# A nanobody against a VRR-NUC domain-containing protein

The target is a VRR-NUC domain-containing protein from Pseudomonadota.

Target sequence: MLEKEIEKYLCDQIKKVGGTCEKFTSPNRRSVPDRLITLPFQPIFFVECKAPKKKPTEAQERDHQRRREMGVHVYVIDSKESVDTLLLYRLPVEGDYAH

Starting nanobody, numbered sequentially: QVQLVESGGGLVQAGGSLRLSCAASGNLYSINIYGWYRQTPGSQRELVATIEFRGGGGAGNTNYVDSVKGRFTISGDNAKNTVYLQMSSLKPEDTAVYYCNLLDIDERRGDLYSYWGQGTQVTVSS

Predicted starting complex, target first:
């Protein structure tokens, strides 16, 4: 499975639940996370998409850690299963709107 | 690596009770969300209940789907990496294979892991 296919799956699933899945770039920084995710009534978070079993580069990991140290969530996905896991973790269970 | 083993399924009459157990083996990160799911032939697995543990010895945050609220209780024993589903007032429509799921989250790296058990059959006769 290609990285682009995993990224498409992520964005499709996010849109199904009323979220947005925007390409993230920064004119001043390289190696920023691939996607900025919004979900209704929840804090934003970032997602780095990789081909199966691939890891972020060292430069990417430094950028991700800087964001995490400031309390910003950055997740790494490399499969449809990891996308499904992310959604289970970040989406509210039935009737729960405040998380 | 991490393995989940469910137990406690069986045959019970309507109105009866069963207690399912799910034991996780292996090393876990600090955020762990256990879920009970159920599946009937020809349908997708559906969520029943979850319990979330963050960073240690809390009682865990629980959530339930509406169809089981007041009848099912999820609980956990952190020291044994084990969670339970106490099912009461069972109905024929609760008949399914029940699966335990574990989400194991590494916040330091942003890695997300999911594990599934083999399932345990629950059959509720009328």
């Amino acid at each position: 499975m290609l990285e682009k296919e995993i990224e498409k799956y992520l964005c499709d699933q996010i849109k199904k639940v009323g979220g947005t899945c925007e390409k993230f770039t920064s004119p001043n920084r390289r190696s920023v996370p691939d996607r900025l995710i919004t979900l209704p009534f929840q804090p934003i978070f970032f997602v780095e998409c990789k081909a199966p079993k691939k890891k972020p580069t060292e430069a990417q990991e430094r950028d991700h850690q800087r964001r995490r140290e400031m309390g910003v969530h950055v997740y790494v996905i490399d499969s449809k299963e990891s996308v499904d896991t992310l959604l289970l973790y970040r989406l509210p269970v039935e009737g729960d709107y405040a998380h | 690596q991490v393995q989940l083993v469910e137990s406690g399924g069986g045959l019970v009459q309507a109105g009866g009770s069963l207690r399912l157990s799910c034991a996780a083996s292996g090393n876990l990160y600090s955020i762990n969300i256990y879920g009970w799911y159920r599946q009937t032939p020809g349908s997708q697995r559906e969520l029943v209940a979850t319990i979330e543990f963050r960073g240690g010895g809390g009682a865990g945050n629980t959530n339930y789907v509406d169809s089981v609220k007041g009848r099912f209780t999820i609980s956990g024993d952190n020291a044994k990496n084990t969670v339970y589903l106490q099912m009461s007032s069972l109905k024929p429509e609760d008949t399914a294979v029940y699966y335990c799921n574990l989400l194991d989250i590494d916040e330091r790296r942003g890695d997300l892991y999911s594990y599934w058990g083999q399932g345990t059959q629950v059959t509720v006769s009328s």

All structures and changes in binding described here were predicted by computation, and none was measured.

## CDR1, CDR3 and the target's helix

The first variant combined I33R in CDR1 with D111F and L112F in CDR3, and came out behind the starting design in the prediction. I33 had rested against the target's Y89, D111 had grazed its V76, and L112 had sat among its Y75, T85 and L86. The variant could not be placed reliably. A charge and extra bulk may have disturbed this largely hydrophobic surface, but no single mutation could be blamed.

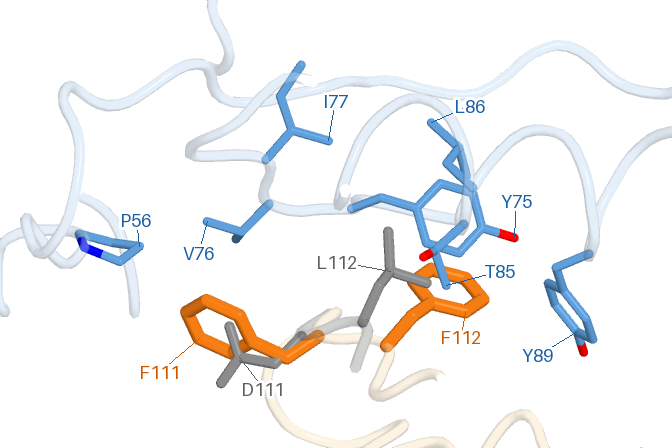
L112F and D111F near target Y75, V76, T85 and L86, with old side chains in gray, new ones in orange and target residues in blue. Here and below, any dashes link polar atoms that lie close in one sampled model; the text follows the consensus of the predictions, so the two can differ.

L103F, in CDR3, was predicted to impair binding severely. The leucine had nestled against L88 and Y89 on a target helix, and with phenylalanine no dependable complex emerged. Both residues are hydrophobic, so the rigid ring was probably the wrong size or shape.

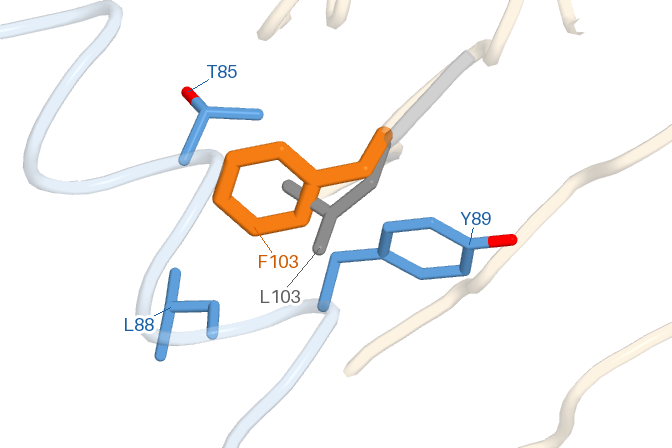
L103F overlaid on the earlier pose, beside target T85, L88 and Y89.

With I105L, R108T and G110Y together in CDR3, predicted affinity decreased sharply. I105 had leaned on the target's Y89, R108 had formed a backbone hydrogen bond with its R68, and G110 had bonded main chain to main chain with V76 on a target strand. The variant's placement was uncertain, leaving open which contact had suffered.

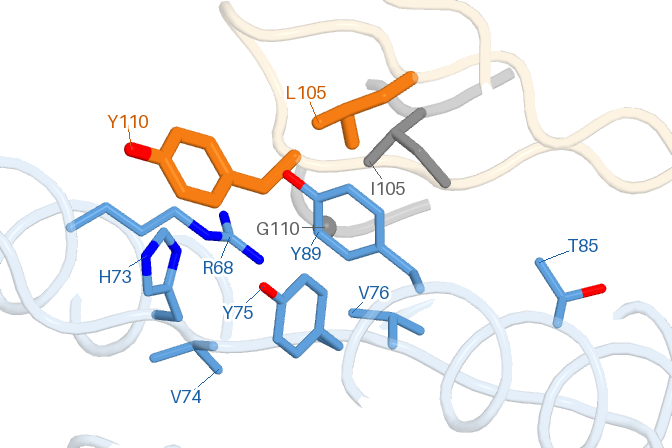
G110Y and I105L with target R68, Y75, V76 and Y89.

D111N, also in CDR3, was predicted to improve binding, and it became the running best. Asparagine only brushed the target's V76, as aspartate had. Elsewhere, the binder's L112 gained contact with target Y89, and the binder's R109 no longer lay close to the like-charged target K55. Removing a negative charge beside a hydrophobic residue may have let the loop settle more comfortably.

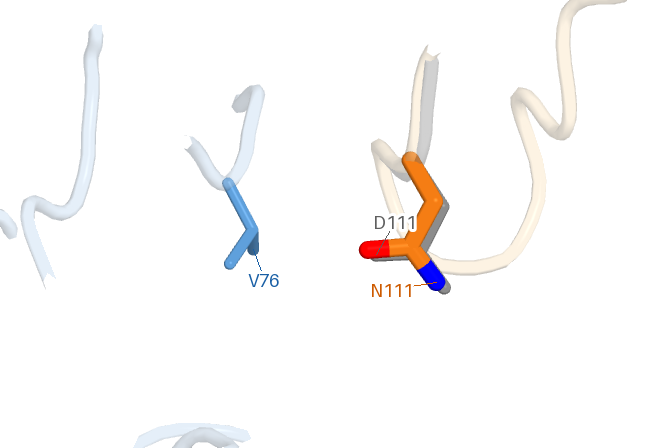
D111N beside target V76.

## CDR3 along the target's strand

G110V, made with N111 now in place, came out far behind in the prediction. Glycine had supplied the main-chain hydrogen bond to the target's V76, and the valine variant had no trustworthy pose. Glycine can approach a strand closely and adopt backbone angles that other residues resist, and either property could have mattered here.

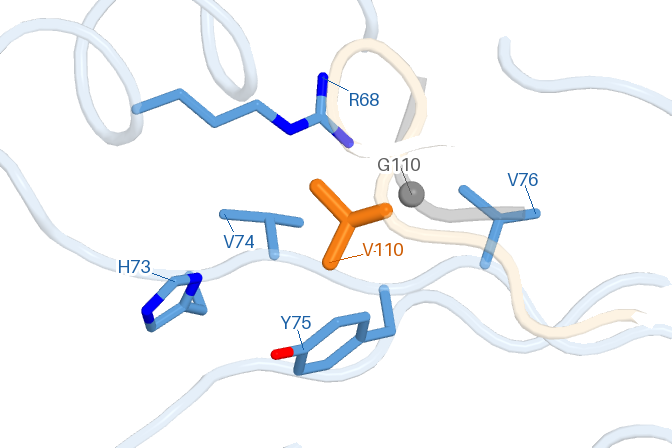
G110V overlaid on the earlier pose, near target V74, Y75 and V76.

The charge reversal E107R was predicted to bind much more weakly than the running best. E107 had made only glancing contact with the target's R68, H73 and Y89, yet the arginine variant could not be positioned with confidence. Those light contacts explained little, although repulsion from target R68 was a possibility.

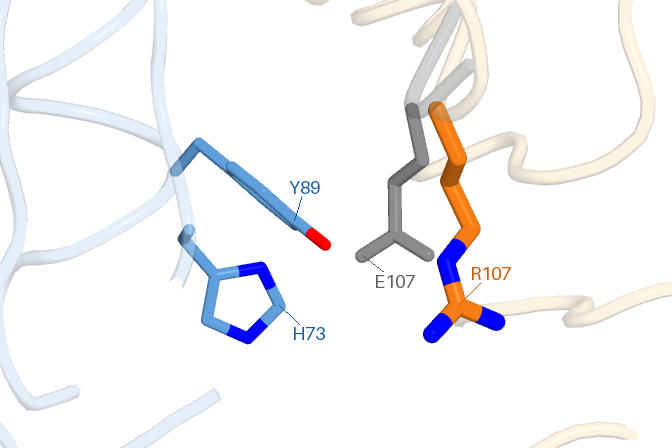
E107R overlaid on the earlier pose, with target H73 and Y89.

Predicted affinity also decreased steeply for I105L, G110R and S114E together. The original residues had met the target's Y89, V76 and T85, respectively, and no reliable arrangement was found for their replacements. Losing the glycine might have been enough, though the effects could not be separated.

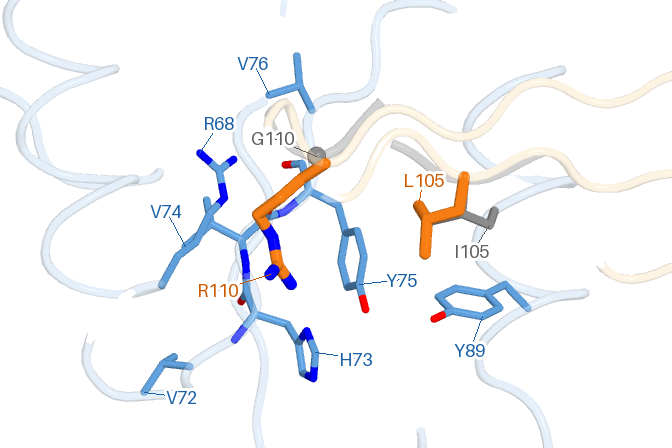
G110R and I105L overlaid on the earlier pose, near target R68, V76 and Y89.

I105F was predicted to impair binding heavily. The phenylalanine kept isoleucine's contact with the target's Y89 and also reached its Y75, while the binder's framework residue N63 lost contact with target V93. The ring may have gained its extra reach by shifting the nanobody, at the expense of the fit elsewhere.

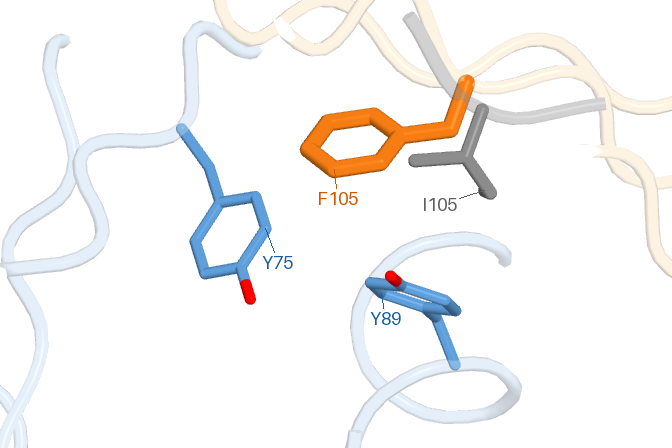
I105F with target Y75 and Y89.

A variant carrying R54K in CDR2, plus R108S and G110L, fell far behind in the prediction. R54 had hydrogen-bonded to the target's Y89, while R108 and G110 had made backbone bonds with its R68 and V76. With no credible pose and the glycine replaced again, the result said little about K54 or S108 individually.

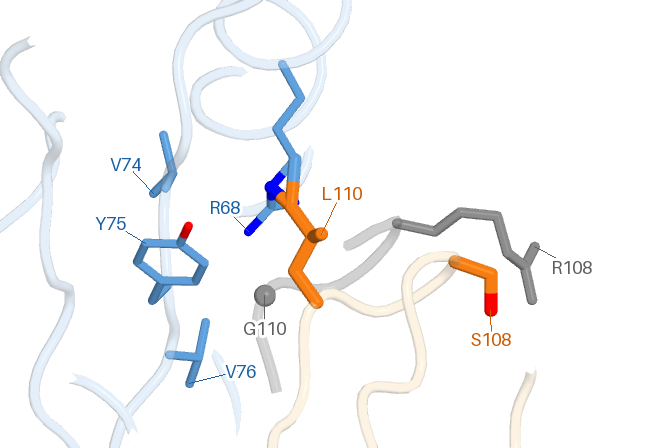
G110L and R108S near target R68, Y75 and V76.

R108D, L112Y and S114Y together were predicted to bind far more weakly. R108 had bonded with the target's R68, L112 had filled the patch formed by its Y75, T85, L86 and Y89, and S114 had lain against its T85. The new complex was too uncertain to read, but two tyrosines may have crowded the space beside the helix.

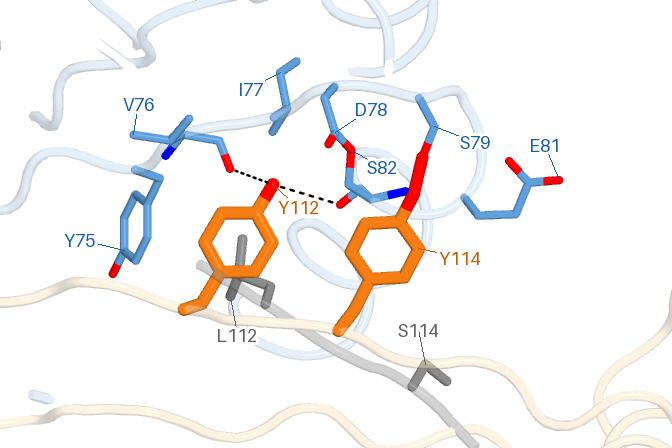
L112Y and S114Y near target Y75, V76, E81 and S82.

L112M alone decreased predicted affinity greatly. Methionine retained the target's L86 but gave up the contacts that leucine had made with Y75, T85 and Y89. Leucine's branched tip seemed to span the gap between strand and helix in a way that an equally hydrophobic, unbranched chain did not.

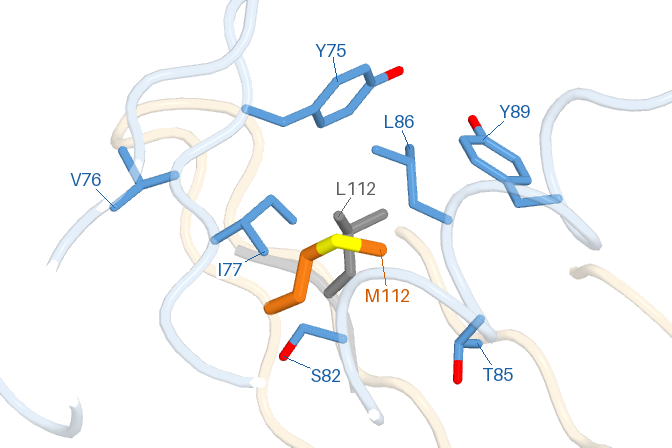
L112M among target Y75, T85, L86 and Y89.

G110S came out far behind the running best in the prediction. Where glycine had bonded to the main chain of the target's V76, serine left the pose unresolved. Since even this small, polar side chain was costly, the problem with valine had probably gone beyond bulk or hydrophobicity.

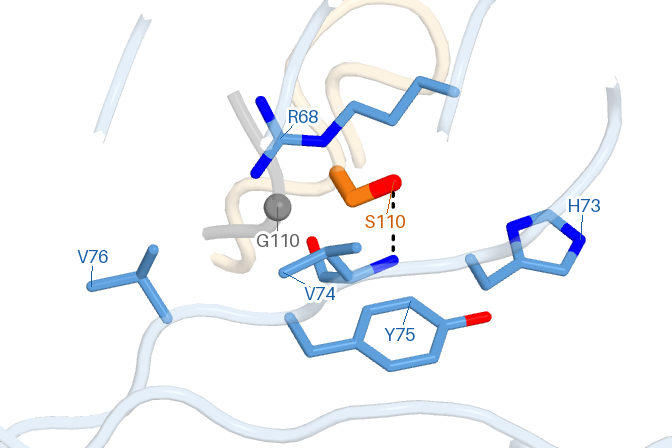
G110S beside target V74, Y75 and V76.

## The surface around target Y89

With I33M in CDR1, predicted affinity increased, and this variant took over as the running best. Methionine lay against the target's Y89 just as isoleucine had, and the binder's E52 in CDR2 gained a hydrogen bond to that tyrosine. A flexible, unbranched side chain may have left room for the glutamate to reach it.

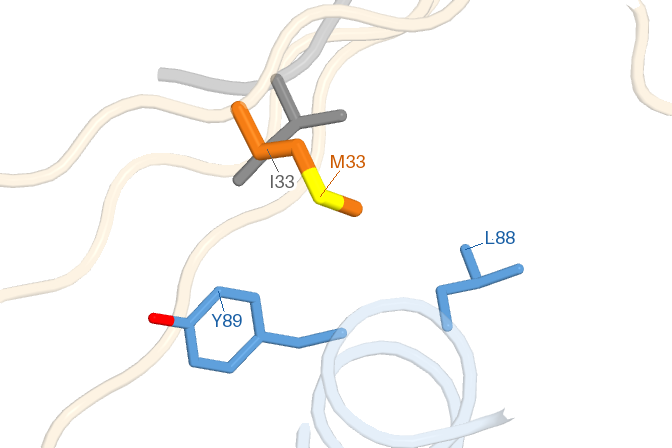
I33M beside target L88 and Y89.

L103E, R109S and L112V, added to the design carrying M33 and N111, were predicted to impair binding drastically. The leucines had covered the target's Y75, T85, L86, L88 and Y89, and R109 had made a backbone hydrogen bond with its R68. No convincing complex was obtained. Burying a charge at 103 and shortening the side chain at 112 were both plausible causes.

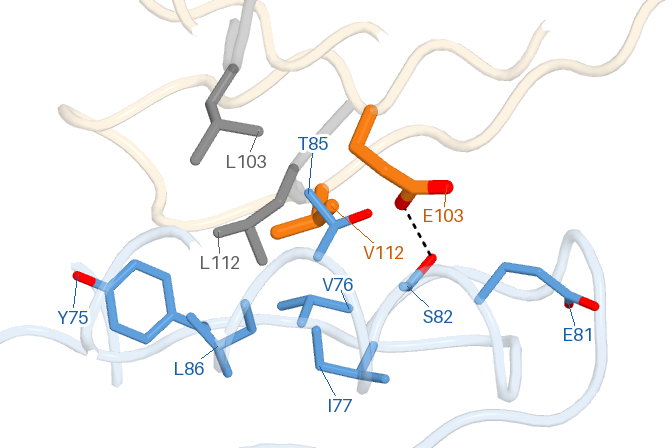
L112V and L103E near target Y75, T85 and L86.

The combination of E107D, R108L and L112I was predicted to bind much more weakly. At 107, faint contacts with the target's R68 and H73 gave way to faint ones with its H73 and Y89. L108 lost the backbone bond to target R68, and I112 kept target Y75 and L86 but lost T85 and Y89. The binder's D66 moved away from the like-charged target E94, but any relief was evidently too small. The thinner packing at 112 echoed L112M, though it was not isolated here.

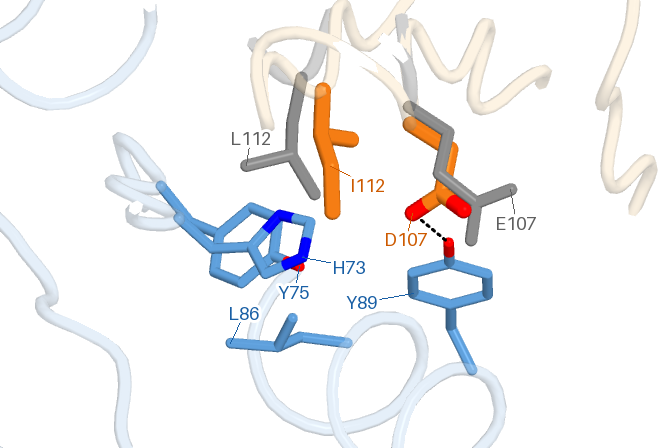
L112I and E107D with target H73, Y75, L86 and Y89, the old binder overlaid on the new pose.

G110R on its own produced a large decrease in predicted affinity. The glycine's main-chain bond to the target's V76 gave way to an unreliable placement. Branched, small polar and long charged side chains had now each been tried alone at 110 with the same result, which pointed to a need for glycine itself.

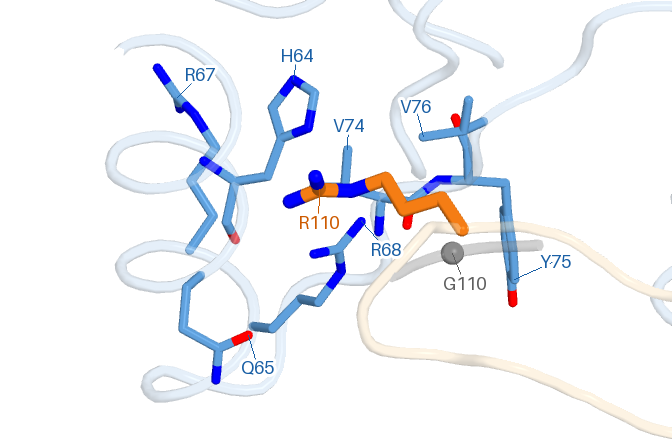
G110R overlaid on the earlier pose, near target Q65, R68 and V76.

L103F, I105W and S114L together landed far behind in the prediction. The original side chains had lined the target helix at T85, L88 and Y89, and their larger replacements yielded no well-defined complex. This agreed with the single aromatic mutations at 103 and 105, and left S114L itself unjudged.

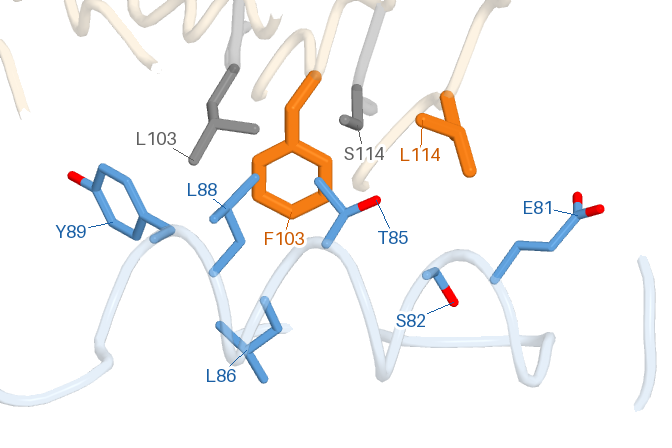
L103F and S114L near target T85, L88 and Y89.

## CDR2, the target's tail and the CDR3 loop

T50E in CDR2, with R108S and N111L in CDR3, came out ahead in the prediction and became the running best. T50 had only skimmed the target's V93, whereas E50 sat against it and hydrogen-bonded to H99 at the target's C-terminus. L111 made real contact with target V76, which asparagine had merely grazed. S108 preserved the backbone bond with target R68, suggesting that the arginine side chain was dispensable. Both the longer polar reach at 50 and the hydrophobic contact at 111 could have helped, but their shares were unknown.

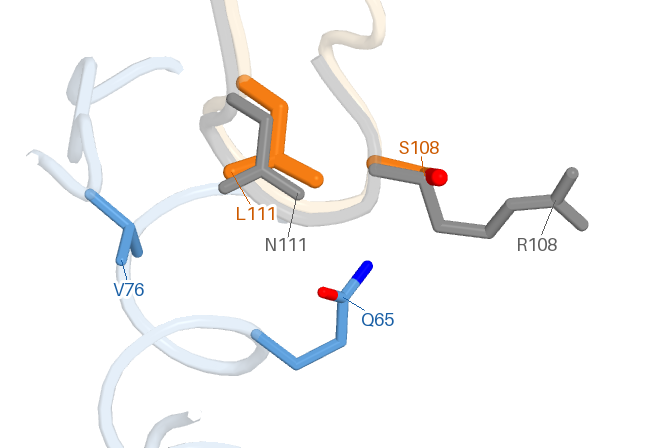
R108S and N111L with target Q65 and V76.

E52A in CDR2 was predicted to impair binding, so it was not kept. Glutamate had hydrogen-bonded to the target's Y89 and lain against both Y89 and H99, while alanine held no consistent contact. The binder's V65 also lost touch with target E94, and a new backbone bond between the binder's S108 and target Q65 did not compensate. Alanine presumably lacked both the length and the acceptor group needed here.

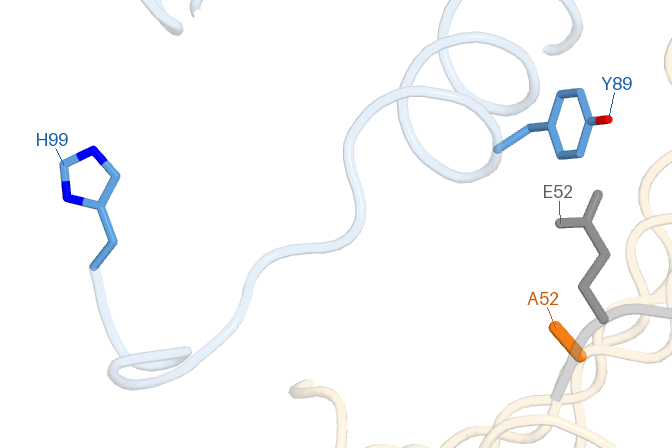
E52A with target Y89 and H99.

## The whole interface

The best design overall carried I33M, T50E, R108S and D111L, the last reached by way of asparagine. It was predicted to bind far more tightly than the starting nanobody, with a confidently modelled interface.

Final sequence: QVQLVESGGGLVQAGGSLRLSCAASGNLYSINMYGWYRQTPGSQRELVAEIEFRGGGGAGNTNYVDSVKGRFTISGDNAKNTVYLQMSSLKPEDTAVYYCNLLDIDESRGLLYSYWGQGTQVTVSS

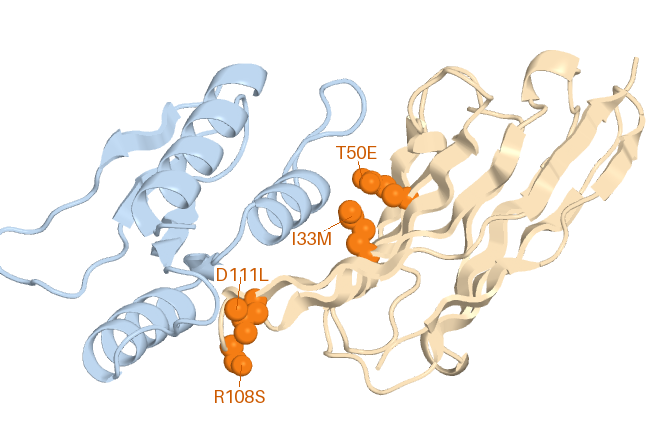
The final complex, with the target in pale blue, the binder in pale orange and side chains that differ from the start as orange spheres.

The predictions favored a close, aliphatic fit around the target's Y89 and the neighboring helix and strand. That meant leucine at binder positions 103 and 112, isoleucine at 105 and methionine at 33, with the binder's E52 and R54 hydrogen-bonding to the tyrosine. The small S114 lay against target T85, though it was never varied alone.

Along the target's strand, they favored glycine at binder position 110 for the main-chain bond to V76, followed by an uncharged residue at 111, either asparagine or, in the best combination, leucine. Binder residues 107 to 109 held the target's R68 through backbone hydrogen bonds, with serine sufficient at 108 and E107 also bonding to target H73. At the target's tail, the binder's E50 and E52 engaged H99, while its framework residues L47, N63, V65 and D66 met the stretch containing V93, E94 and D96.

The predictions argued against any side chain at binder position 110, aromatic rings at 103 or 105, replacing L112 even with a similar residue, reversing the charge at 107, and trimming E52 to alanine.